# Reshaping a nanobody against arsenate reductase

The target is arsenate reductase from *Uliginosibacterium* sp.

Target sequence: MAMTTIYGIKNCDTMRKAFSWLDARRQSYTFIDFKKSPPSRQLLEEWLGRASWQQLINSKGTTWRKLPESDKLGLNSESACQLMLAHPSLIKRPILASGKAFVIGFDQAAYLSIFGDEDA

Starting nanobody, numbered sequentially along the chain: QVQLVESGGGLVQPGGSLRLSCAASGFTSSFRGMAWFRQAPGKEREGVSWLRLSDGSTTYVDSVKDRFTISRHNANNTVYLQMNMLKPEDTAIYYCAALRERRYSDVIVFIWYWGQGTQVTVSS

Modelled complex:
Amino acid sequence: MAMTTIYGIKNCDTMRKAFSWLDARRQSYTFIDFKKSPPSRQLLEEWLGRASWQQLINSKGTTWRKLPESDKLGLNSESACQLMLAHPSLIKRPILASGKAFVIGFDQAAYLSIFGDEDA
Amino acid sequence: QVQLVESGGGLVQPGGSLRLSCAASGFTSSFRGMAWFRQAPGKEREGVSWLRLSDGSTTYVDSVKDRFTISRHNANNTVYLQMNMLKPEDTAIYYCAALRERRYSDVIVFIWYWGQGTQVTVSS
């Protein structure tokens, strides 16, 4: 049985929608709250093996806008990893990992494609 | 259904060469790229090389740069890893992998498909 882990910040509307969807479909999952358990460097490096840092970082939020311009100049996977370690609120949420699937954000059709009866 | 089948592994002396093959079937247009990973005994699986299907660009982990070459056969869905100047540290199970990327509005789903692996052993 594949383990499903969902990451994010508990008090977010999008997180609540994801929880409600998973619960309604009786999906088993572990929730990891970035405020209580900030992501480790190893975990972020794993995510960067699947997605680019541009896909992981929320560049439309207040935390990003408040960063010094020098911190944002010339970003690469390593420096972006360091930014996300220092500022977990930069990370888009939810992040869902389930078996071979990795999902950035919540969308009902996206989740259905992972948890539906498809092996077709 | 997506299937990846590796071949070409074996025992080789240090300094030698091997060419791994990955025969892929069940492809769709949603595939972004293909990769080689490896897992040495007691270690976590690590990325070795990546080939982007849209433009053919390639990347490599530093430890294999200039020794390994990922390539794609024009006539079929086969990806290769040419491994030259092999070292004992290259001993591992090598896995072919394919990355499917699907977009749902502003949400992205990434799915890795894996082969069964092929053993490469470099010893004197």
């Amino acid at each position: 049985m594949a383990m499903t882990t969902i990451y994010g910040i508990k008090n977010c509307d999008t997180m609540r929608k994801a929880f409600s969807w998973l619960d309604a479909r009786r999906q088993s999952y572990t929730f990891i709250d970035f405020k209580k358990s900030p992501p480790s460097r190893q975990l972020l490096e794993e995510w960067l093996g699947r997605a680019s840092w541009q896909q992981l970082i929320n560049s439309k939020g207040t935390t990003w806008r408040k960063l010094p311009e020098s911190d944002k100049l010339g970003l690469n996977s390593e420096s972006a990893c360091q930014l996300m370690l220092a500022h977990p609120s930069l990370i888009k949420r939810p992040i869902l990992a389930s078996g071979k699937a990795f999902v950035i954000g919540f969308d009902q059709a996206a989740y259905l494609s992972i948890f539906g009866d498809e092996d077709a | 259904q997506v299937q990846l089948v590796e071949s070409g592994g074996g025992l080789v002396q240090p300094g030698g060469s091997l060419r791994l093959s990955c025969a892929a079937s069940g492809f769709t247009s949603s595939f972004r790229g293909m990769a080689w990973f490896r897992q040495a005994p007691g270690k976590e699986r690590e990325g070795v090389s990546w080939l982007r299907l849209s433009d053919g660009s390639t990347t490599y982990v530093d430890s294999v740069k200039d020794r390994f070459t990922i390539s794609r056969h024009n006539a079929n869905n086969t990806v290769y890893l040419q491994m030259n100047m092999l070292k004992p540290e290259d001993t591992a199970i090598y896995y072919c992998a394919a990355l499917r990327e699907r977009r749902y509005s502003d949400v992205i789903v990434f799915i890795w498909y894996w082969g069964q692996g092929t053993q490469v052993t470099v010893s004197s």

All structures here, and all verdicts on whether a replacement helps, hurts or preserves binding, are computed rather than measured.

## 1. Phe110 to Leu

Introduce Phe110 to Leu in the binder's CDR3 and what you get is a predicted improvement in binding. Phenylalanine rests against the target's Ala51, Gln55, Phe102 and Ile104. Leucine keeps only Ala51 and Phe102, along with the backbone hydrogen bond to Phe102. Since contacts are lost, the gain may reflect an easier fit for a smaller aliphatic side chain. This mutant becomes the parent sequence, on which further replacements are made.

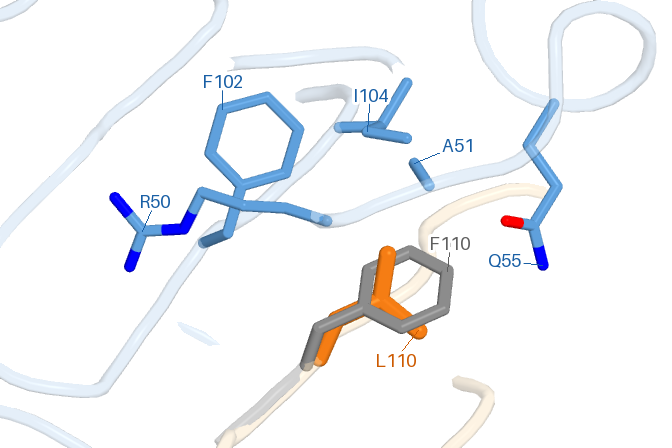
Phe110 to Leu, with the old side chain gray, the new one orange, and target residues Arg50, Ala51, Gln55, Phe102 and Ile104 blue. Each close-up shows one of several predicted models, with close polar atoms joined by dashes; only those that persist from model to model count as bonds in the text.

## 2. Val107 to Ile

Against the parent sequence, Val107 to Ile is predicted to make a far poorer binder. In CDR3, valine lies against the target loop of Gly105, Phe106 and Asp107. The mutant has no reliable modelled pose, so we can only infer that this spot lacks room for an extra carbon. Valine stays.

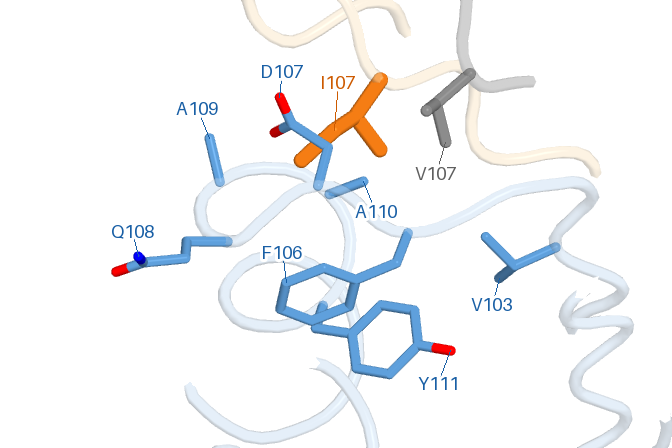
Val107 to Ile, laid onto the parent's pose near target Phe106, Asp107 and Ala110.

## 3. Arg103 to Ser and Leu110 to Ile

Together, Arg103 to Ser and Leu110 to Ile are predicted to strengthen binding. The binder's Arg103 only grazes target Gln55, and serine makes no lasting contact. Isoleucine keeps leucine's contacts with target Ala51 and Phe102, while binder Trp112 loses its backbone hydrogen bond to target Lys100. These contacts don't explain the gain, and this mutant cannot separate the replacements. Both enter the parent sequence.

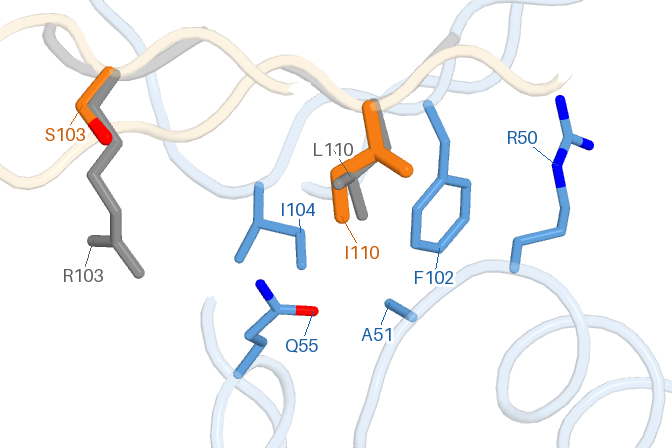
Leu110 to Ile and Arg103 to Ser, with target Ala51, Gln55 and Phe102.

## 4. Thr59 to Tyr

Thr59 to Tyr gives a worse predicted binder. Neither residue at this CDR2 position makes steady contact with the target. Elsewhere, binder Tyr113 loses touch with target Lys100, though the link to the replacement is unclear. The parent sequence keeps threonine.

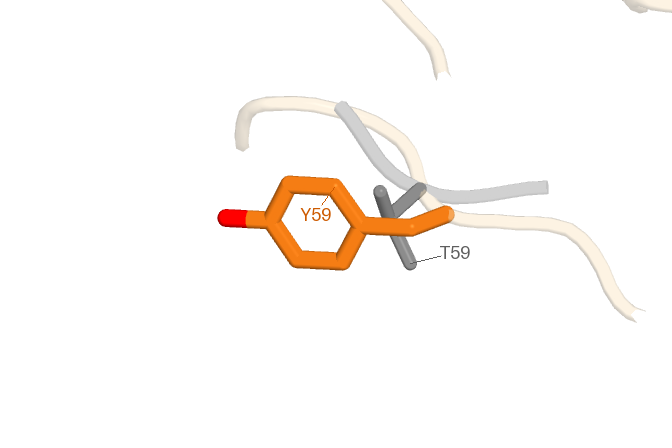
Thr59 to Tyr, with no target residue close enough to draw.

## 5. Ile108 to Pro

Once Ile108 to Pro is in the sequence, affinity is expected to be much lower. This CDR3 isoleucine touches target Gln55, and its backbone hydrogen-bonds to that of target Ile104. With proline, the binder cannot be placed with confidence. Proline lacks an amide hydrogen and restricts the backbone, so it probably disrupts this strand-like pairing. The replacement is dropped.

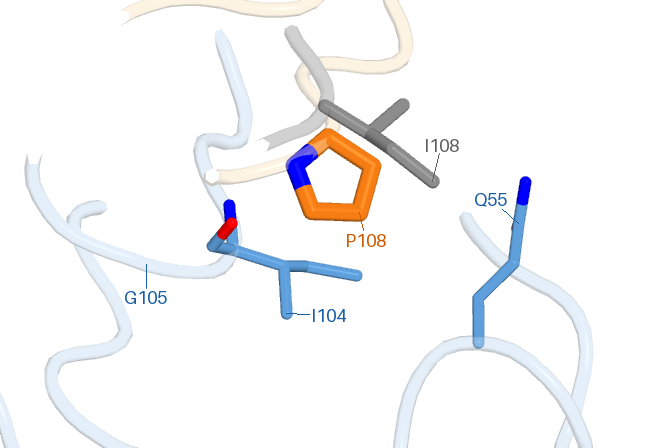
Ile108 to Pro, laid onto the parent's pose beside target Gln55, Ile104 and Gly105.

## 6. Val109 to Arg and Ile111 to His

With Val109 to Arg and Ile111 to His, the binder is predicted to hold the target far less firmly. Its Val109 sits on a hydrophobic target patch of Val103, Ala110 and Ile114, while its Ile111 meets target Lys100 and Ala101. No convincing pose emerges for the mutant. A long, charged arginine seems ill suited to that patch, but histidine may share the blame. Neither is kept.

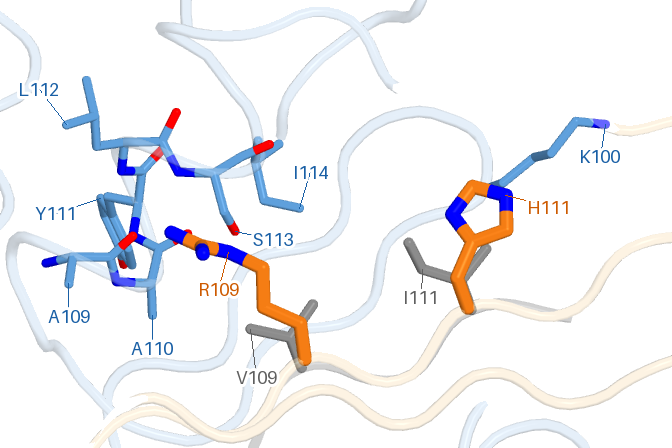
Val109 to Arg and Ile111 to His, laid onto the parent's pose near target Lys100, Ala110 and Ile114.

## 7. Tyr104 to Leu

Introduce Tyr104 to Leu and the result is a steep decline in predicted binding. This CDR3 tyrosine covers the target's Asp107, Ala109 and Ala110 and hydrogen-bonds to its Ser113. Leucine reaches only Asp107, which suggests that it lacks the length and flat face to lie along the start of this target helix. Tyrosine stays.

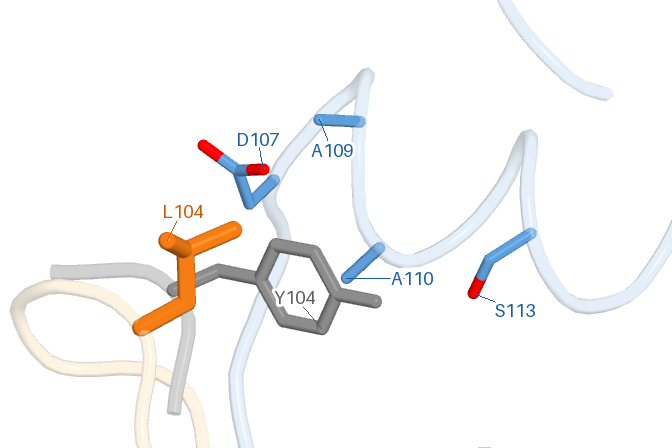
Tyr104 to Leu, with target Asp107, Ala109, Ala110 and Ser113.

## 8. Glu101 to Thr and Tyr104 to Asp

Compared with the parent sequence, Glu101 to Thr plus Tyr104 to Asp is predicted to leave a much poorer binder. The pair removes both the tyrosine ring and a CDR3 glutamate that hydrogen-bonds to target Gln55, and the mutant's pose is uncertain. Aspartate would also bring negative charge near target Asp107. Either replacement could be responsible, and both are discarded.

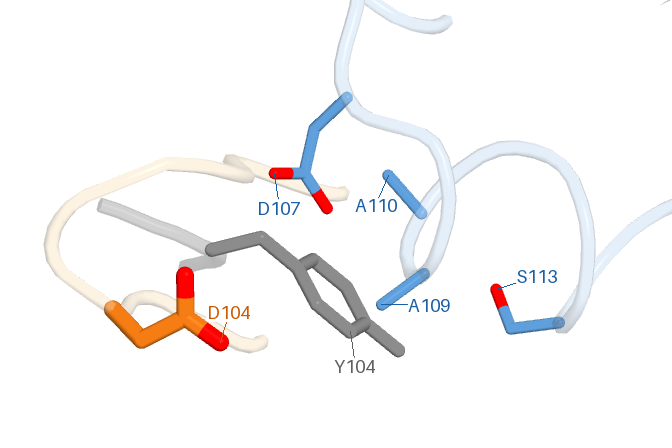
Tyr104 to Asp, laid onto the parent's pose by target Asp107, Ala109, Ala110 and Ser113.

## 9. Tyr104 to Phe and Ile110 to Val

In the calculations, Tyr104 to Phe with Ile110 to Val is predicted to weaken binding. Phenylalanine preserves the ring's contacts but has no hydroxyl to offer target Ser113. Valine still touches and hydrogen-bonds to target Phe102, but no longer reaches target Ala51. Each trim gives something up, so the cost can't be assigned to just one. The parent sequence stands.

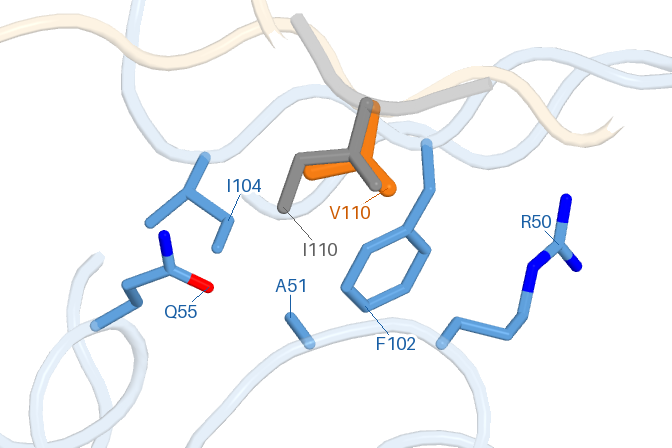
Ile110 to Val, with target Arg50, Ala51 and Phe102.

## 10. Thr59 to Tyr and Trp112 to Ala

Thr59 to Tyr combined with Trp112 to Ala gives a better predicted binder. In CDR3, tryptophan leans on target Arg50 and hydrogen-bonds to its backbone. Alanine gives that up and restores the backbone bond to target Lys100, although binder Tyr113 loses contact with that lysine.

The binder's Tyr59 now nestles against target Glu45, Leu48 and Ser77. Its Trp50 also meets target Gly49, and its Arg32 hydrogen-bonds to the target's Gln55 and Arg50 backbone. Since Tyr59 alone is unfavorable in mutant 4, removing the bulky tryptophan may let the nanobody settle differently and bring CDR2 within reach. Both replacements are carried forward.

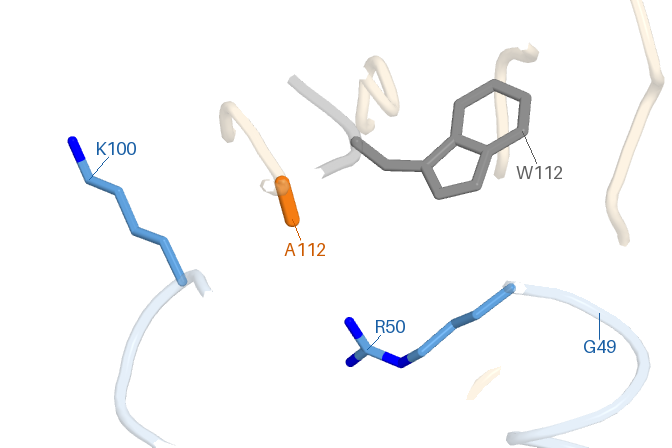
Trp112 to Ala, with target Gly49, Arg50 and Lys100.

## 11. Ile110 to Leu

Once Ile110 to Leu is in place, computed affinity is lower. Leucine keeps the contacts with target Ala51 and Phe102, backbone bond included, and even adds target Arg50, so the contacts don't account for the decline. Perhaps beta-branched isoleucine better supports an extended backbone. It remains in the parent sequence.

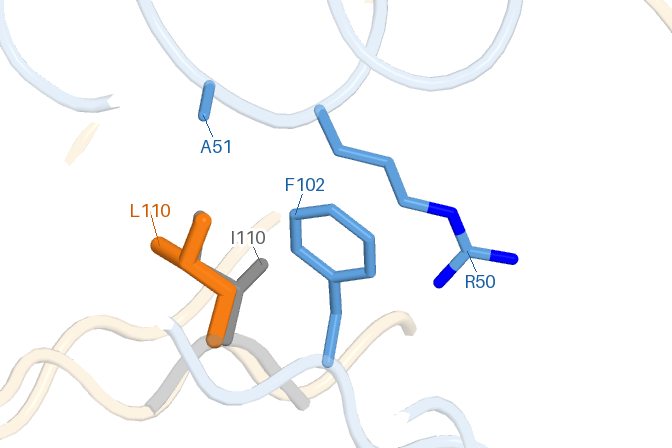
Ile110 to Leu, with target Arg50, Ala51 and Phe102.

## 12. Tyr104 to Ser

With Tyr104 to Ser, the modelled binder holds the target less firmly. Serine just brushes target Asp107, giving up target Ala109, Ala110 and Ser113, and a new contact between binder Trp114 and target Lys100 does not make up the difference. A hydroxyl apparently does little here without a ring to carry it across the surface. Tyrosine is retained.

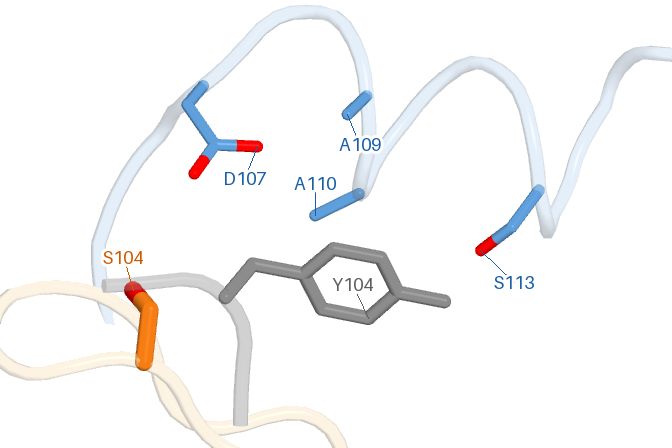
Tyr104 to Ser, with target Asp107, Ala109, Ala110 and Ser113.

## 13. Val109 to Tyr

Introduce Val109 to Tyr and you get a sharp drop in predicted binding. Valine fits against target Val103, Ala110 and Ile114, whereas the mutant finds no dependable pose. The ring is probably too large, and may push apart the paired backbones on either side. Valine stays.

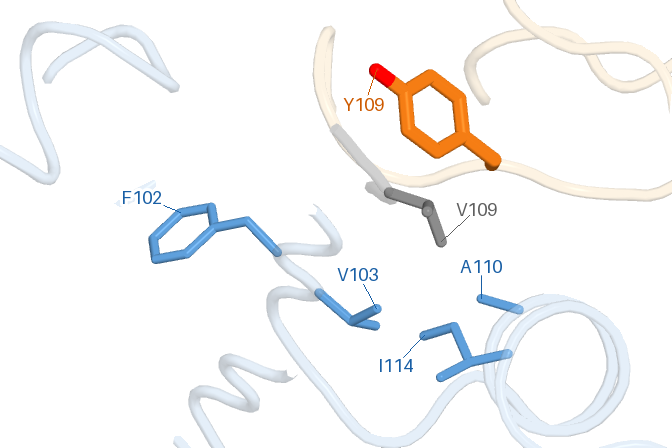
Val109 to Tyr, with target Phe102, Val103, Ala110 and Ile114.

## 14. Arg32 to Ile and Glu101 to Tyr

Against the parent sequence, Arg32 to Ile with Glu101 to Tyr is predicted to produce a far poorer binder. Arg32 in CDR1 and Glu101 in CDR3 both hydrogen-bond to target Gln55, and Arg32 also bonds to the backbone of target Arg50. The mutant cannot be positioned reliably. Lost polar contacts or poorly fitting new side chains could explain this, and neither replacement is adopted.

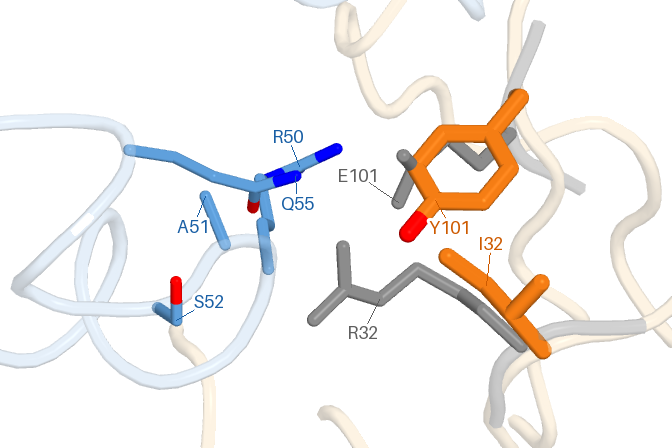
Arg32 to Ile and Glu101 to Tyr, laid onto the parent's pose near target Arg50, Ala51, Ser52 and Gln55.

## 15. Gly33 to Val

Gly33 to Val, in CDR1, is predicted to strengthen binding. Glycine makes no stable contact, while valine lightly touches target Gly49 and Arg50. Binder Ile110 now also reaches target Arg50, and binder Arg32 loses its hydrogen bonds to the target. Better packing around Arg50 may outweigh those bonds, or valine may steady its loop. Val33 joins the parent sequence.

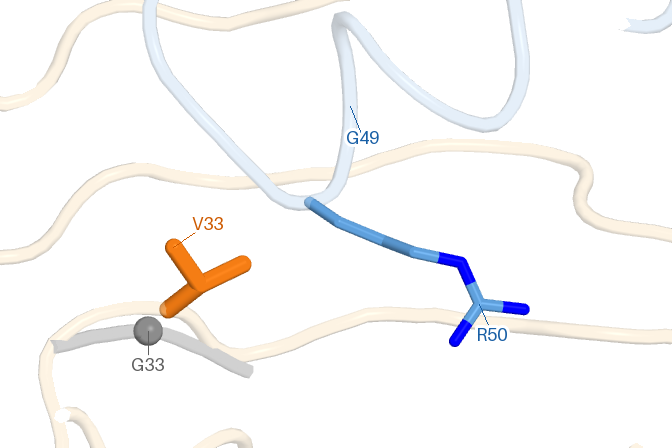
Gly33 to Val, with target Gly49 and Arg50.

## 16. Tyr59 to Thr

Tyr59 to Thr brings essentially no change in predicted binding. Threonine touches target Gly49 in place of Glu45, Leu48 and Ser77. The binder's framework also loses the Gly47 backbone hydrogen bond to target Glu46, the Val61 contact with target Glu45, and the Asp62 salt bridge to target Arg41.

This patch therefore seems to add little on balance. That points toward Ala112 as the useful part of mutant 10, though it is never tested alone. The parent sequence keeps Tyr59.

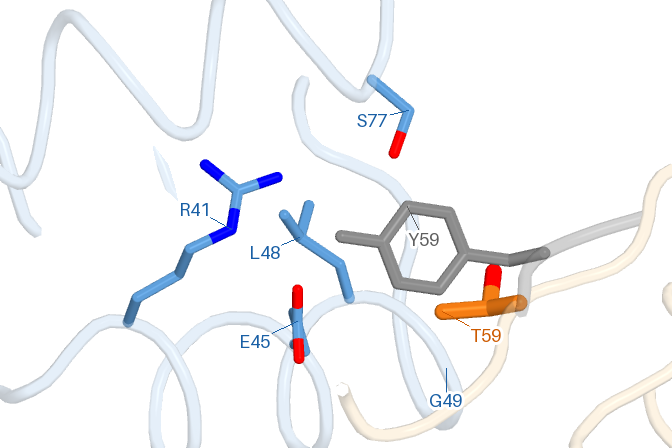
Tyr59 to Thr, with target Arg41, Glu45, Leu48, Gly49 and Ser77.

## What this target wants from a binder

The best design overall is mutant 15, which is predicted to bind far better than the starting nanobody and has a confidently modelled interface. It carries Gly33 to Val, Thr59 to Tyr, Arg103 to Ser, Phe110 to Ile and Trp112 to Ala.

Its sequence: QVQLVESGGGLVQPGGSLRLSCAASGFTSSFRVMAWFRQAPGKEREGVSWLRLSDGSTYYVDSVKDRFTISRHNANNTVYLQMNMLKPEDTAIYYCAALRERSYSDVIVIIAYWGQGTQVTVSS

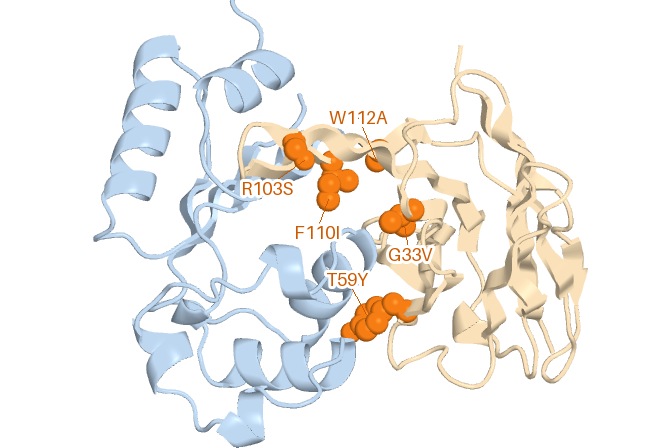
The whole final complex, with the target pale blue, the binder pale orange, and side chains that differ from the start as orange spheres.

The predictions favor a CDR3 that runs alongside the target's strand, with binder residues 108, 110 and 112 pairing backbone to backbone with target Ile104, Phe102 and Lys100. They favor compact, beta-branched hydrophobic side chains along this stretch: valine at 107 and 109, and isoleucine at 108 and 110. Binder position 104 does best with tyrosine, whose ring covers the start of a target helix while its hydroxyl reaches target Ser113.

Around that core, the predictions favor valine at binder position 33 and probably a small residue at 112. The binder's Glu101 looks worth keeping for its bond to target Gln55, although it is only ever replaced alongside another residue. In the final setting, binder position 59 accepts tyrosine or threonine.

In the binder, the predictions argue against proline at 108, extra bulk at 107 or 109, and loss of the ring at 104. Charge at 104 or 109 is also suspect, though that evidence comes from paired replacements. Added contacts alone are a poor guide: the favored designs keep the backbones paired and fit each side chain to the space beside them.